# Fitting a helical minibinder to a basic, polar surface

The site on the Replication initiator A N-terminal domain-containing protein from Lachnospiraceae posed a problem of charge and hydrogen bonding. It was rich in arginine, lysine and side-chain amides, with little conventional hydrophobic surface. A binder had to satisfy these polar groups well enough to compete with water, while finding nonpolar contact mostly along their carbon stems.

Target sequence: MAKKSFKPDYNACIGNNKHENFGSIYESMVKSEQFKALSNPARMLYVLCRIQHKSSAGKACLHNHSEEFGVKYPDSCFVFPAKQQLEYGLQRTNSQRYFKELIEKGFIEKYESNEHRKKVNVYRFVSNWKN

Starting 94-residue minibinder: GPIELTPAELFEVLQEALERVAAREPSVTPEKAEAIAKEAKEILDDLDKEDEEAAKLNAEDAGQTFRDMVNDHVGDEAAADEFLELFREVVEEQ

Modelled complex:
Amino acid sequence: MAKKSFKPDYNACIGNNKHENFGSIYESMVKSEQFKALSNPARMLYVLCRIQHKSSAGKACLHNHSEEFGVKYPDSCFVFPAKQQLEYGLQRTNSQRYFKELIEKGFIEKYESNEHRKKVNVYRFVSNWKN
Amino acid sequence: GPIELTPAELFEVLQEALERVAAREPSVTPEKAEAIAKEAKEILDDLDKEDEEAAKLNAEDAGQTFRDMVNDHVGDEAAADEFLELFREVVEEQ
């Protein structure tokens, strides 16, 4: 990433921390018919999933889950535990509804369910929406 | 403080509130009530297991989500609002 020097009036357009993690949202996606077919809550949830995927807390949680169960996950995988959803202001019943929509519309998949001893869902970003 | 219920308790409250609103609002047909209950059950069953085993959910937040679900299935905002009032009543009876 290129080093930047910002004028004071650009402060609203940069992160609050010097080495802040962020998620990429691409113009080609948000202009696609597939993304436009999502409900507004599902669009917002997707954006938050992209941020969660890159967040320190999200990456640490997936790493700990991977270590606990001896499973390696693709780089496109993420978890979104209830406590971290609360940090984004999400309500669990509400967000669960829109996770379902994102899966149905081909934006994410449930890579590993919360069955048996694995107590969290593991999701993965997929490109099915591009078809 | 806010009322919190388990997923199983929330589903029971939902079903009772659906039964009550269906008795009063023709737009909430038996078929639609069943579809709403099915969606709600799927959502509640798919929550992370640690939340299901130990954690309770904010009943008002769940009620708002179920109200939106009713409106989406039924297309009658007044019936969805009445559902939410009945849902709140059933929660208070717990």
């Amino acid at each position: 990433m290129a080093k930047k020097s910002f004028k004071p009036d650009y402060n609203a357009c940069i992160g609050n921390n010097k080495h802040e993690n962020f998620g990429s949202i691409y113009e080609s996606m948000v202009k696609s018919e597939q993304f436009k077919a999502l409900s507004n809550p599902a669009r917002m949830l997707y954006v938050l999933c992209r941020i969660q995927h890159k967040s320190s807390a999200g990456k640490a949680c997936l790493h700990n889950h991977s270590e606990e169960f001896g499973v390696k996950y693709p780089d496109s995988c993420f978890v979104f535990p209830a406590k971290q959803q609360l940090e984004y202001g999400l309500q669990r019943t509400n967000s669960q509804r829109y996770f379902k929509e994102l899966i149905e519309k081909g934006f994410i998949e449930k890579y590993e369910s919360n069955e048996h001893r694995k107590k969290v869902n593991v999701y993965r970003f997929v490109s099915n929406w591009k078809n | 403080g806010p009322i919190e219920l388990t997923p199983a308790e929330l589903f029971e409250v939902l079903q009772e509130a659906l039964e009550r609103v269906a008795a009063r609002e023709p737009s909430v047909t038996p078929e639609k009530a069943e579809a709403i209950a099915k969606e709600a059950k799927e959502i509640l069953d798919d929550l992370d297991k640690e939340d299901e085993e130990a954690a309770k959910l904010n009943a008002e937040d769940a009620g708002q989500t179920f109200r939106d679900m009713v409106n989406d299935h039924v297309g009658d905002e007044a019936a969805a609002d009445e559902f939410l009032e009945l849902f709140r009543e059933v929660v208070e009876e717990q």

Every structure and outcome here was computed, and none came from a measurement.

In the starting model, binder helix 2 formed salt bridges from E39, E42 and D46 to target R97, K100 and K110, respectively. Binder helix 3 covered target T93 and reached R97, while binder L47 and L57 rested against target R92. Each round modified the best binder so far, called the parent sequence.

## 1. E42Q and A62L

Together, E42Q and A62L were predicted to be severely damaging. In the parent sequence, binder E42 paired with target K100 and binder A62 sat against target T93, but the variant could not be placed reliably. Lost charge or crowding by leucine could have been responsible, and neither substitution was kept.

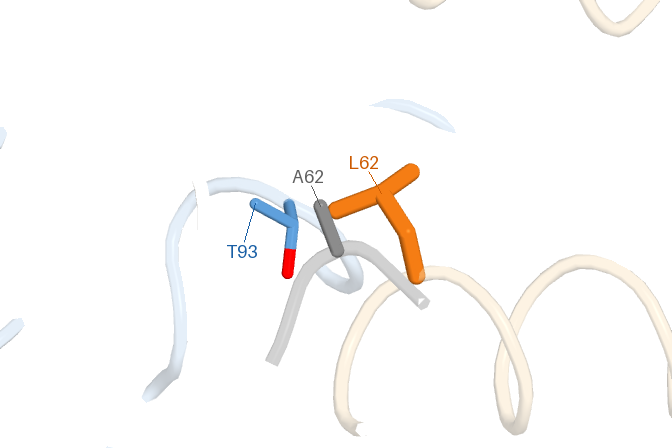
Binder A62L beside target T93, with the old side chain in gray, the new one in orange and the target in blue. These views use one predicted model apiece and draw its polar contacts as dashes; the description keeps to bonds found in a majority of the models.

## 2. E52D and E53D

Shortening two loop residues with E52D and E53D was computed to be favorable, and both were carried forward. Neither position held a steady target contact before or after. The binder shifted, however: its L47 reached target T93 and its E50 hydrogen-bonded to target N121, while its D46 lost the salt bridge to target K110 and backbone hydrogen bonds with target N114 and N121. The benefit appeared indirect, and the contacts did not clearly explain it.

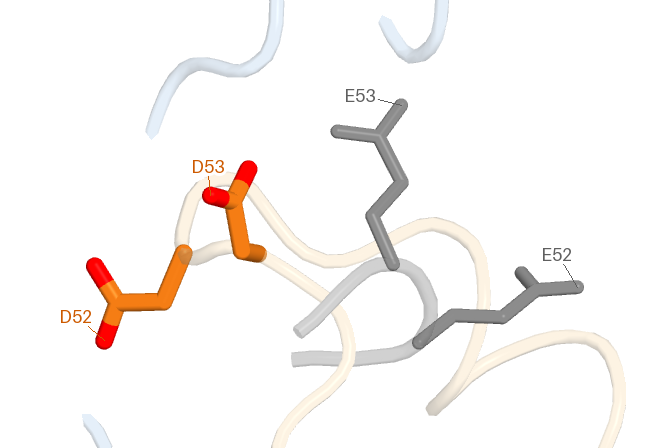
Binder E52D and E53D, with the old binder overlaid on the new pose and no target residue near enough to draw.

## 3. L47K, D48L, L57M and D72N

The variant carrying L47K, D48L, L57M and D72N was predicted to bind far worse and was dropped. No dependable complex emerged. Previously, binder L47 had touched target R92, T93 and Q96, binder L57 had touched R92, and binder D72 had paired with target R97; binder D48 had no steady partner. Adding lysine and removing acids plausibly disagreed with this basic surface, although no single cause was isolated.

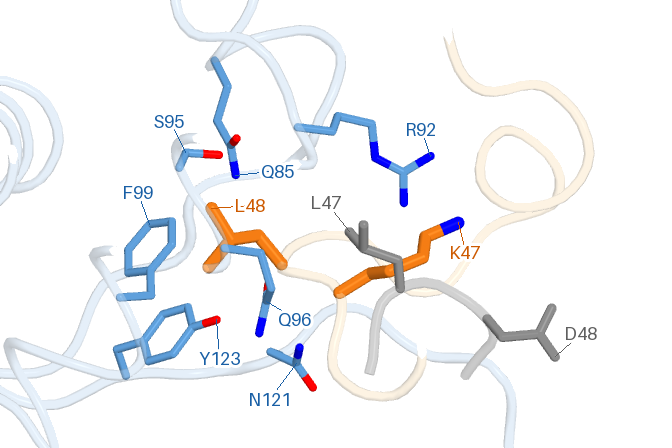
Binder L47K and D48L, overlaid on the earlier pose near target R92, Q96 and N121.

## 4. E39D and L57Q

E39D with L57Q was expected to hurt greatly, so the parent sequence stood. Binder E39 had bridged to target R97 and binder L57 had leaned on target R92, whereas the variant's placement was uncertain. Aspartate may have lacked the reach, or glutamine may have been too polar for the arginine stem.

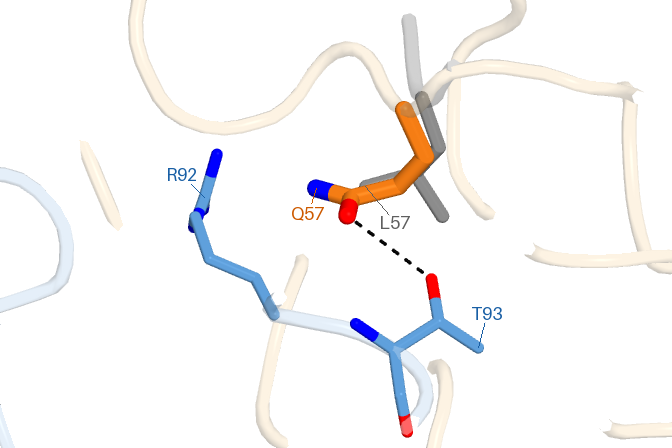
Binder L57Q near target R92 and T93.

## 5. E50Q

On its own, E50Q was predicted to be advantageous, and it entered the parent sequence. This helix 2 residue exchanged a hydrogen bond to target N121 for one to target Q96, while still lying against N121. Binder D46 regained target K110 and hydrogen-bonded to N121, and binder D48 gained a backbone hydrogen bond with target K118, although binder L47 left target T93. Glutamine can donate as well as accept hydrogen bonds, and removing a charge one turn from D46 may also have helped that aspartate settle.

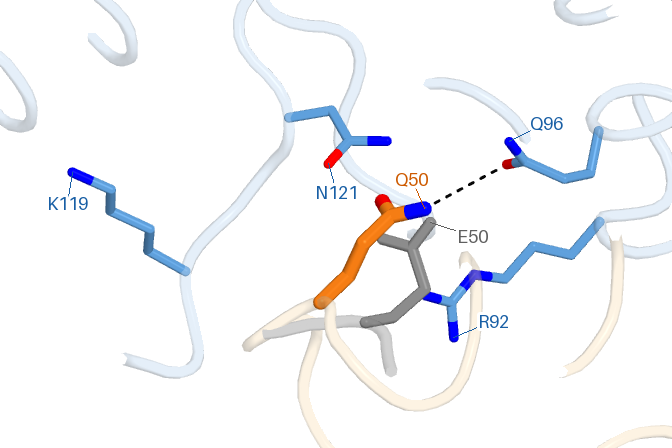
Binder E50Q among target R92, Q96, K119 and N121.

## 6. L47I, K49Q, D53E and A62S

With L47I, K49Q, D53E and A62S, the design was predicted to bind better, and all four were retained. Binder I47 preserved leucine's contacts with target R92 and Q96. Where binder K49 had only grazed a target loop, Q49 made a main-chain hydrogen bond with the backbone of target K119. Binder S62 added a hydrogen bond to target T93, and binder position 53 remained without a steady partner. Removing a positive charge near the basic loop may have contributed, but the credit could not be divided.

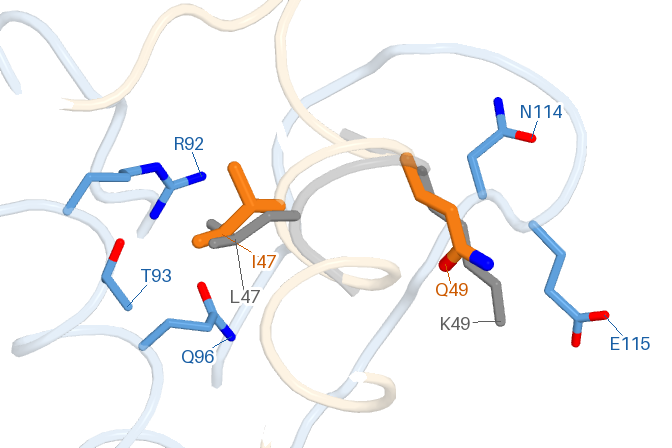
Binder L47I and K49Q with target R92, T93, Q96, N114 and E115.

## 7. D46Q and Q50E

The pair D46Q and Q50E was computed to be strongly unfavorable and was discarded. Binder Q46 replaced the salt bridge to target K110 with a hydrogen bond and lost aspartate's hydrogen bonds to target Q96 and N121. Binder E50 bonded to N121, giving up the bonds that Q50 made to target R92 and Q96 in the parent sequence. Net charge was unchanged, suggesting that the placement of acid and amide mattered.

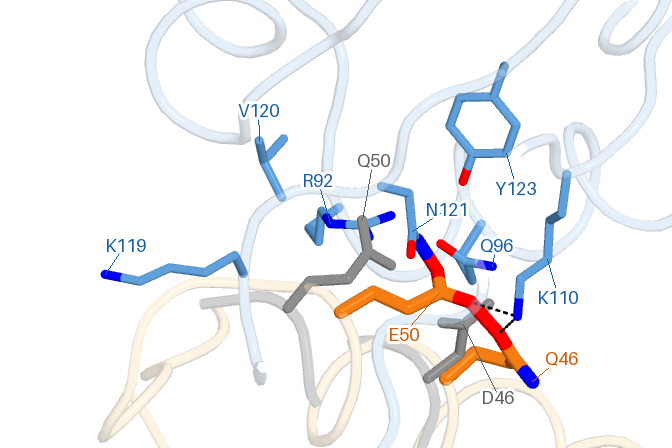
Binder D46Q and Q50E near target R92, Q96, K110 and N121.

## 8. E42N, I47M, N58Y and D61R

Combining E42N, I47M, N58Y and D61R was predicted to be highly damaging, and none was adopted. The variant had no trustworthy bound arrangement. Beforehand, binder E42 had paired with target K100, binder I47 had met target R92 and Q96, and binder D61 had met target Q91; binder N58 had no steady contact. Losing acids while adding arginine offered a likely, though unproven, electrostatic explanation.

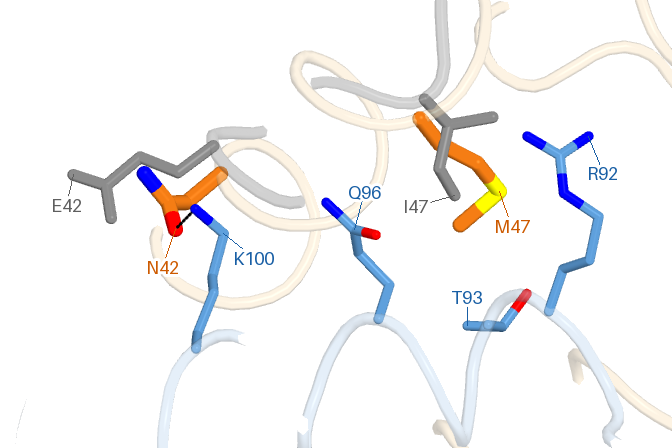
Binder I47M and E42N with target R92, T93, Q96 and K100.

## 9. Q50E and D72E

Q50E alongside D72E was expected to hurt, leaving the parent sequence in place. Binder E72 maintained the salt bridge to target R97. Binder E50 still touched target N121 but lacked glutamine's hydrogen bonds to target R92 and Q96, and binder D46 lost its bond to N121. These changes pointed toward position 50, consistent with round 5.

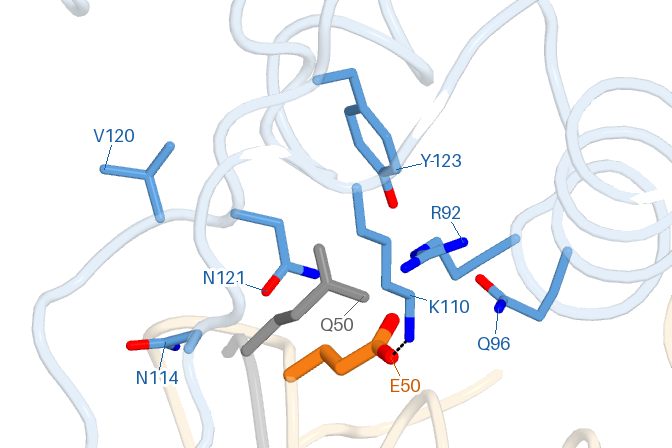
Binder Q50E surrounded by target R92, Q96, K110, V120 and N121.

## 10. S62Y and D72Q

After S62Y and D72Q, the design was predicted to bind much worse and was set aside. Binder S62 had hydrogen-bonded to target T93 and binder D72 had paired with target R97, but no reliable pose remained. Tyrosine may have been too bulky, as suspected for leucine in round 1, although both rounds also removed a salt-bridging acid.

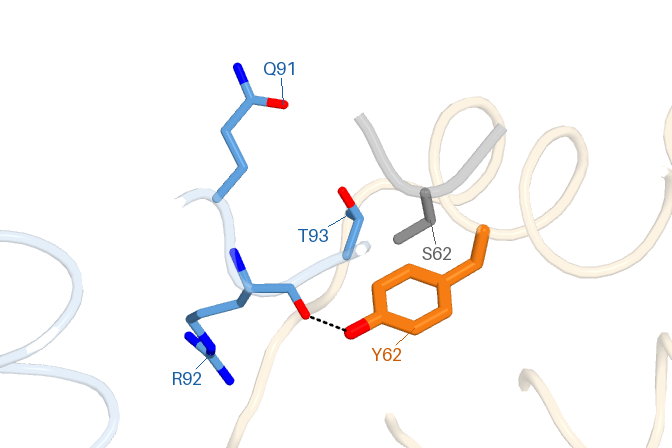
Binder S62Y beside target Q91, R92 and T93.

## 11. A33V and S62A

A33V and S62A were predicted to be tolerated, with essentially no change, and the parent sequence was kept. Binder position 33 had no steady target contact in either form. Binder A62 stayed against target T93 without serine's hydrogen bond, suggesting that small size mattered more than the hydroxyl.

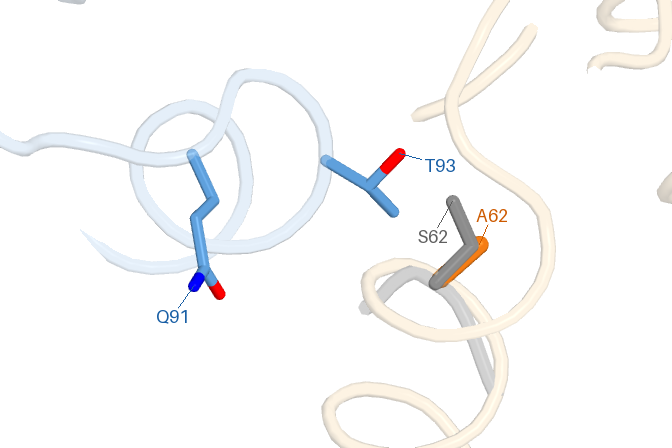
Binder S62A next to target Q91 and T93.

## 12. D68Q and M69E

The helix 3 substitutions D68Q and M69E were computed to be unfavorable and were not retained. Binder Q68 hydrogen-bonded to target Y98, where D68 had only brushed target R97. Binder E69 replaced methionine's packing against R97 with a salt bridge, while binder E39 switched from R97 to target K100. The new acid may simply have displaced an existing partner at the cost of nonpolar cover.

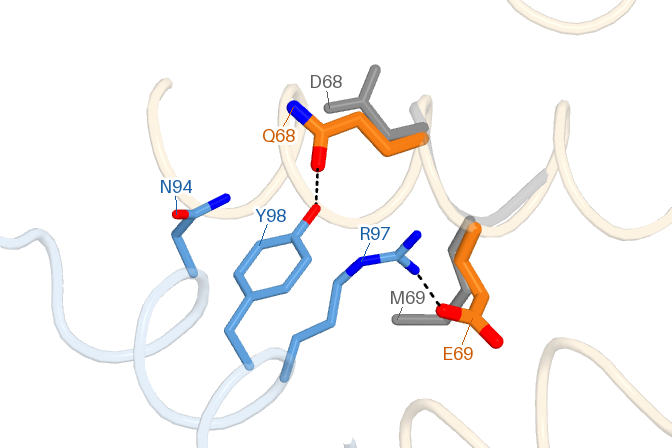
Binder D68Q and M69E near target N94, R97 and Y98.

## 13. D46N

D46N alone was predicted to be very damaging and was rejected. Asparagine made a hydrogen bond to target K110 in place of the salt bridge, held target Q96 through a backbone hydrogen bond, and lost target N121. Binder I47 left target R92, and binder Q50 lost its bonds to R92 and Q96. New contacts, including backbone hydrogen bonds from binder D48 and A54 to R92, evidently did not compensate. Since asparagine is about the size of aspartate, the charged carboxylate appeared to organize this region.

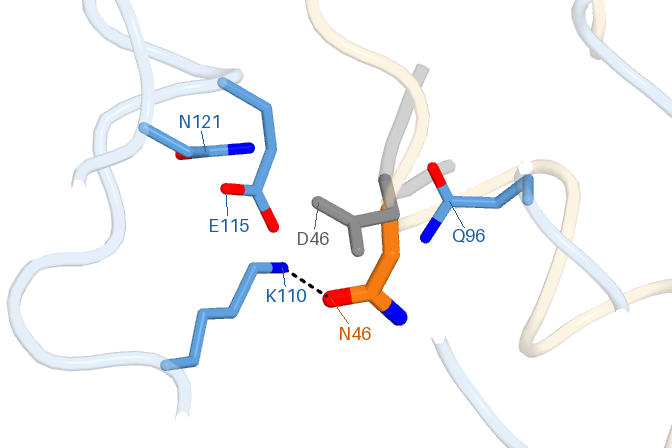
Binder D46N with target Q96, K110, E115 and N121.

## 14. Q50E and D52E

Pairing Q50E with D52E was expected to hurt severely, and neither went forward. In a shifted pose, binder E50 lost glutamine's bonds to target R92 and Q96 and only skimmed target P81, A82, K119 and V120. Binder D46 no longer nestled against Q96, and its link to target N121 became a backbone hydrogen bond. Binder position 52 still had no steady partner, so any effect from it was probably indirect.

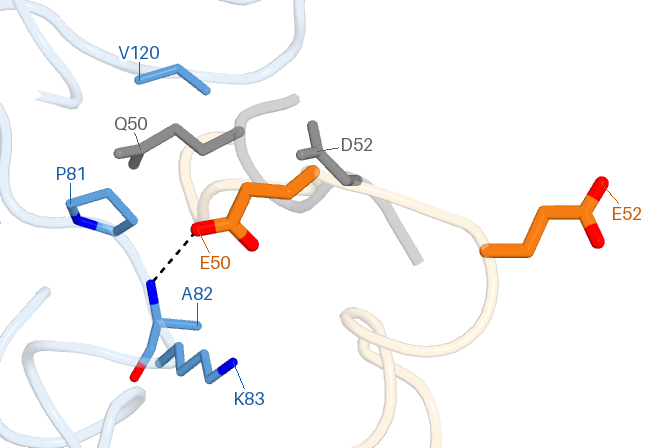
Binder Q50E and D52E near target P81, A82, K83 and V120, with the old binder overlaid on the new pose.

## 15. D46N, Q50E, A54E and D68N

The set D46N, Q50E, A54E and D68N was computed to be unfavorable and was not kept. The pose moved, binder N46 lacked the salt bridge to target K110, and binder E50 bonded to target N121 instead of R92 and Q96. Binder E54 newly touched target P81 and hydrogen-bonded to the backbone of target A82, while binder N68 remained marginal. The E54 contacts might explain why the setback was milder than with D46N alone, but this was not tested separately.

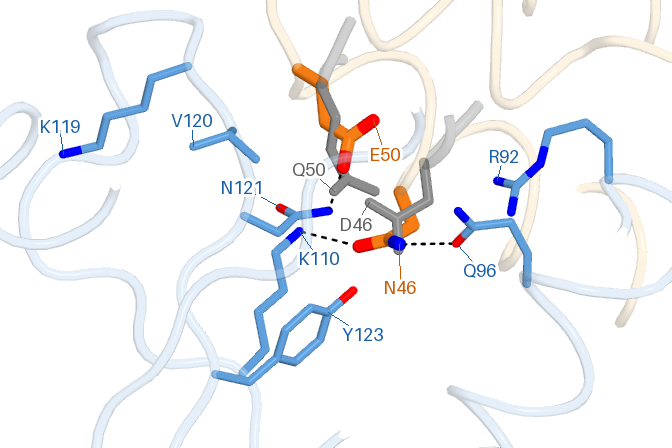
Binder Q50E and D46N among target R92, Q96, K110 and N121.

## 16. L57E

The loop substitution L57E was predicted to bind far worse, and leucine stayed. Glutamate still lay against target R92 but formed no salt bridge. Binder D46 lost its hydrogen bond to target N121, although binder I47 reached target T93 and binder Q49 gained a backbone bond with target K118. These modest changes did not fully explain the large effect; partly burying an unpaired charge was one possible cost.

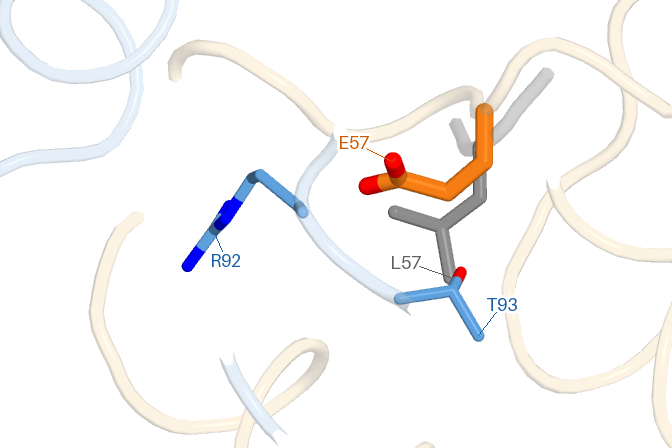
Binder L57E beside target R92 and T93.

## The resulting design and the target's preferences

The best design came from round 6 and was predicted to bind far better than the start. It carried L47I, K49Q, E50Q, E52D and A62S, with position 53 restored to glutamate.

Final sequence: GPIELTPAELFEVLQEALERVAAREPSVTPEKAEAIAKEAKEILDDIDQQDDEAAKLNAEDSGQTFRDMVNDHVGDEAAADEFLELFREVVEEQ

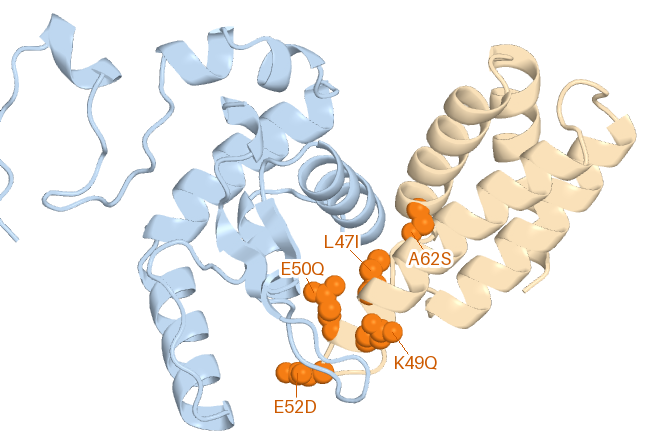
The final complex, with the target in pale blue, the binder in pale orange and side chains that differ from the start as orange spheres.

The predictions most clearly favored aspartate at binder position 46, facing target K110, Q96 and N121; glutamine at 50, facing target R92 and Q96; and nonpolar leucine at 57, against R92. Evidence from combined substitutions also supported acids at binder 39, 42 and 72 for target R97 and K100, nonpolar side chains at binder 47 and 69, and a small alanine or serine at binder 62 against target T93. Binder I43, D61, T65 and F66, with backbone bonds at 48 and 49, completed the modelled interface but were not tested individually.

The predictions disfavored neutralizing binder D46 or placing glutamate at 50 or 57. Less conclusively, they disfavored an acid at 69, bulk at 62 and added positive charge. Overall, they favored acids placed where they could pair with the target's basic groups, an amide within the hydrogen-bond network, and nonpolar cover for the arginine stems.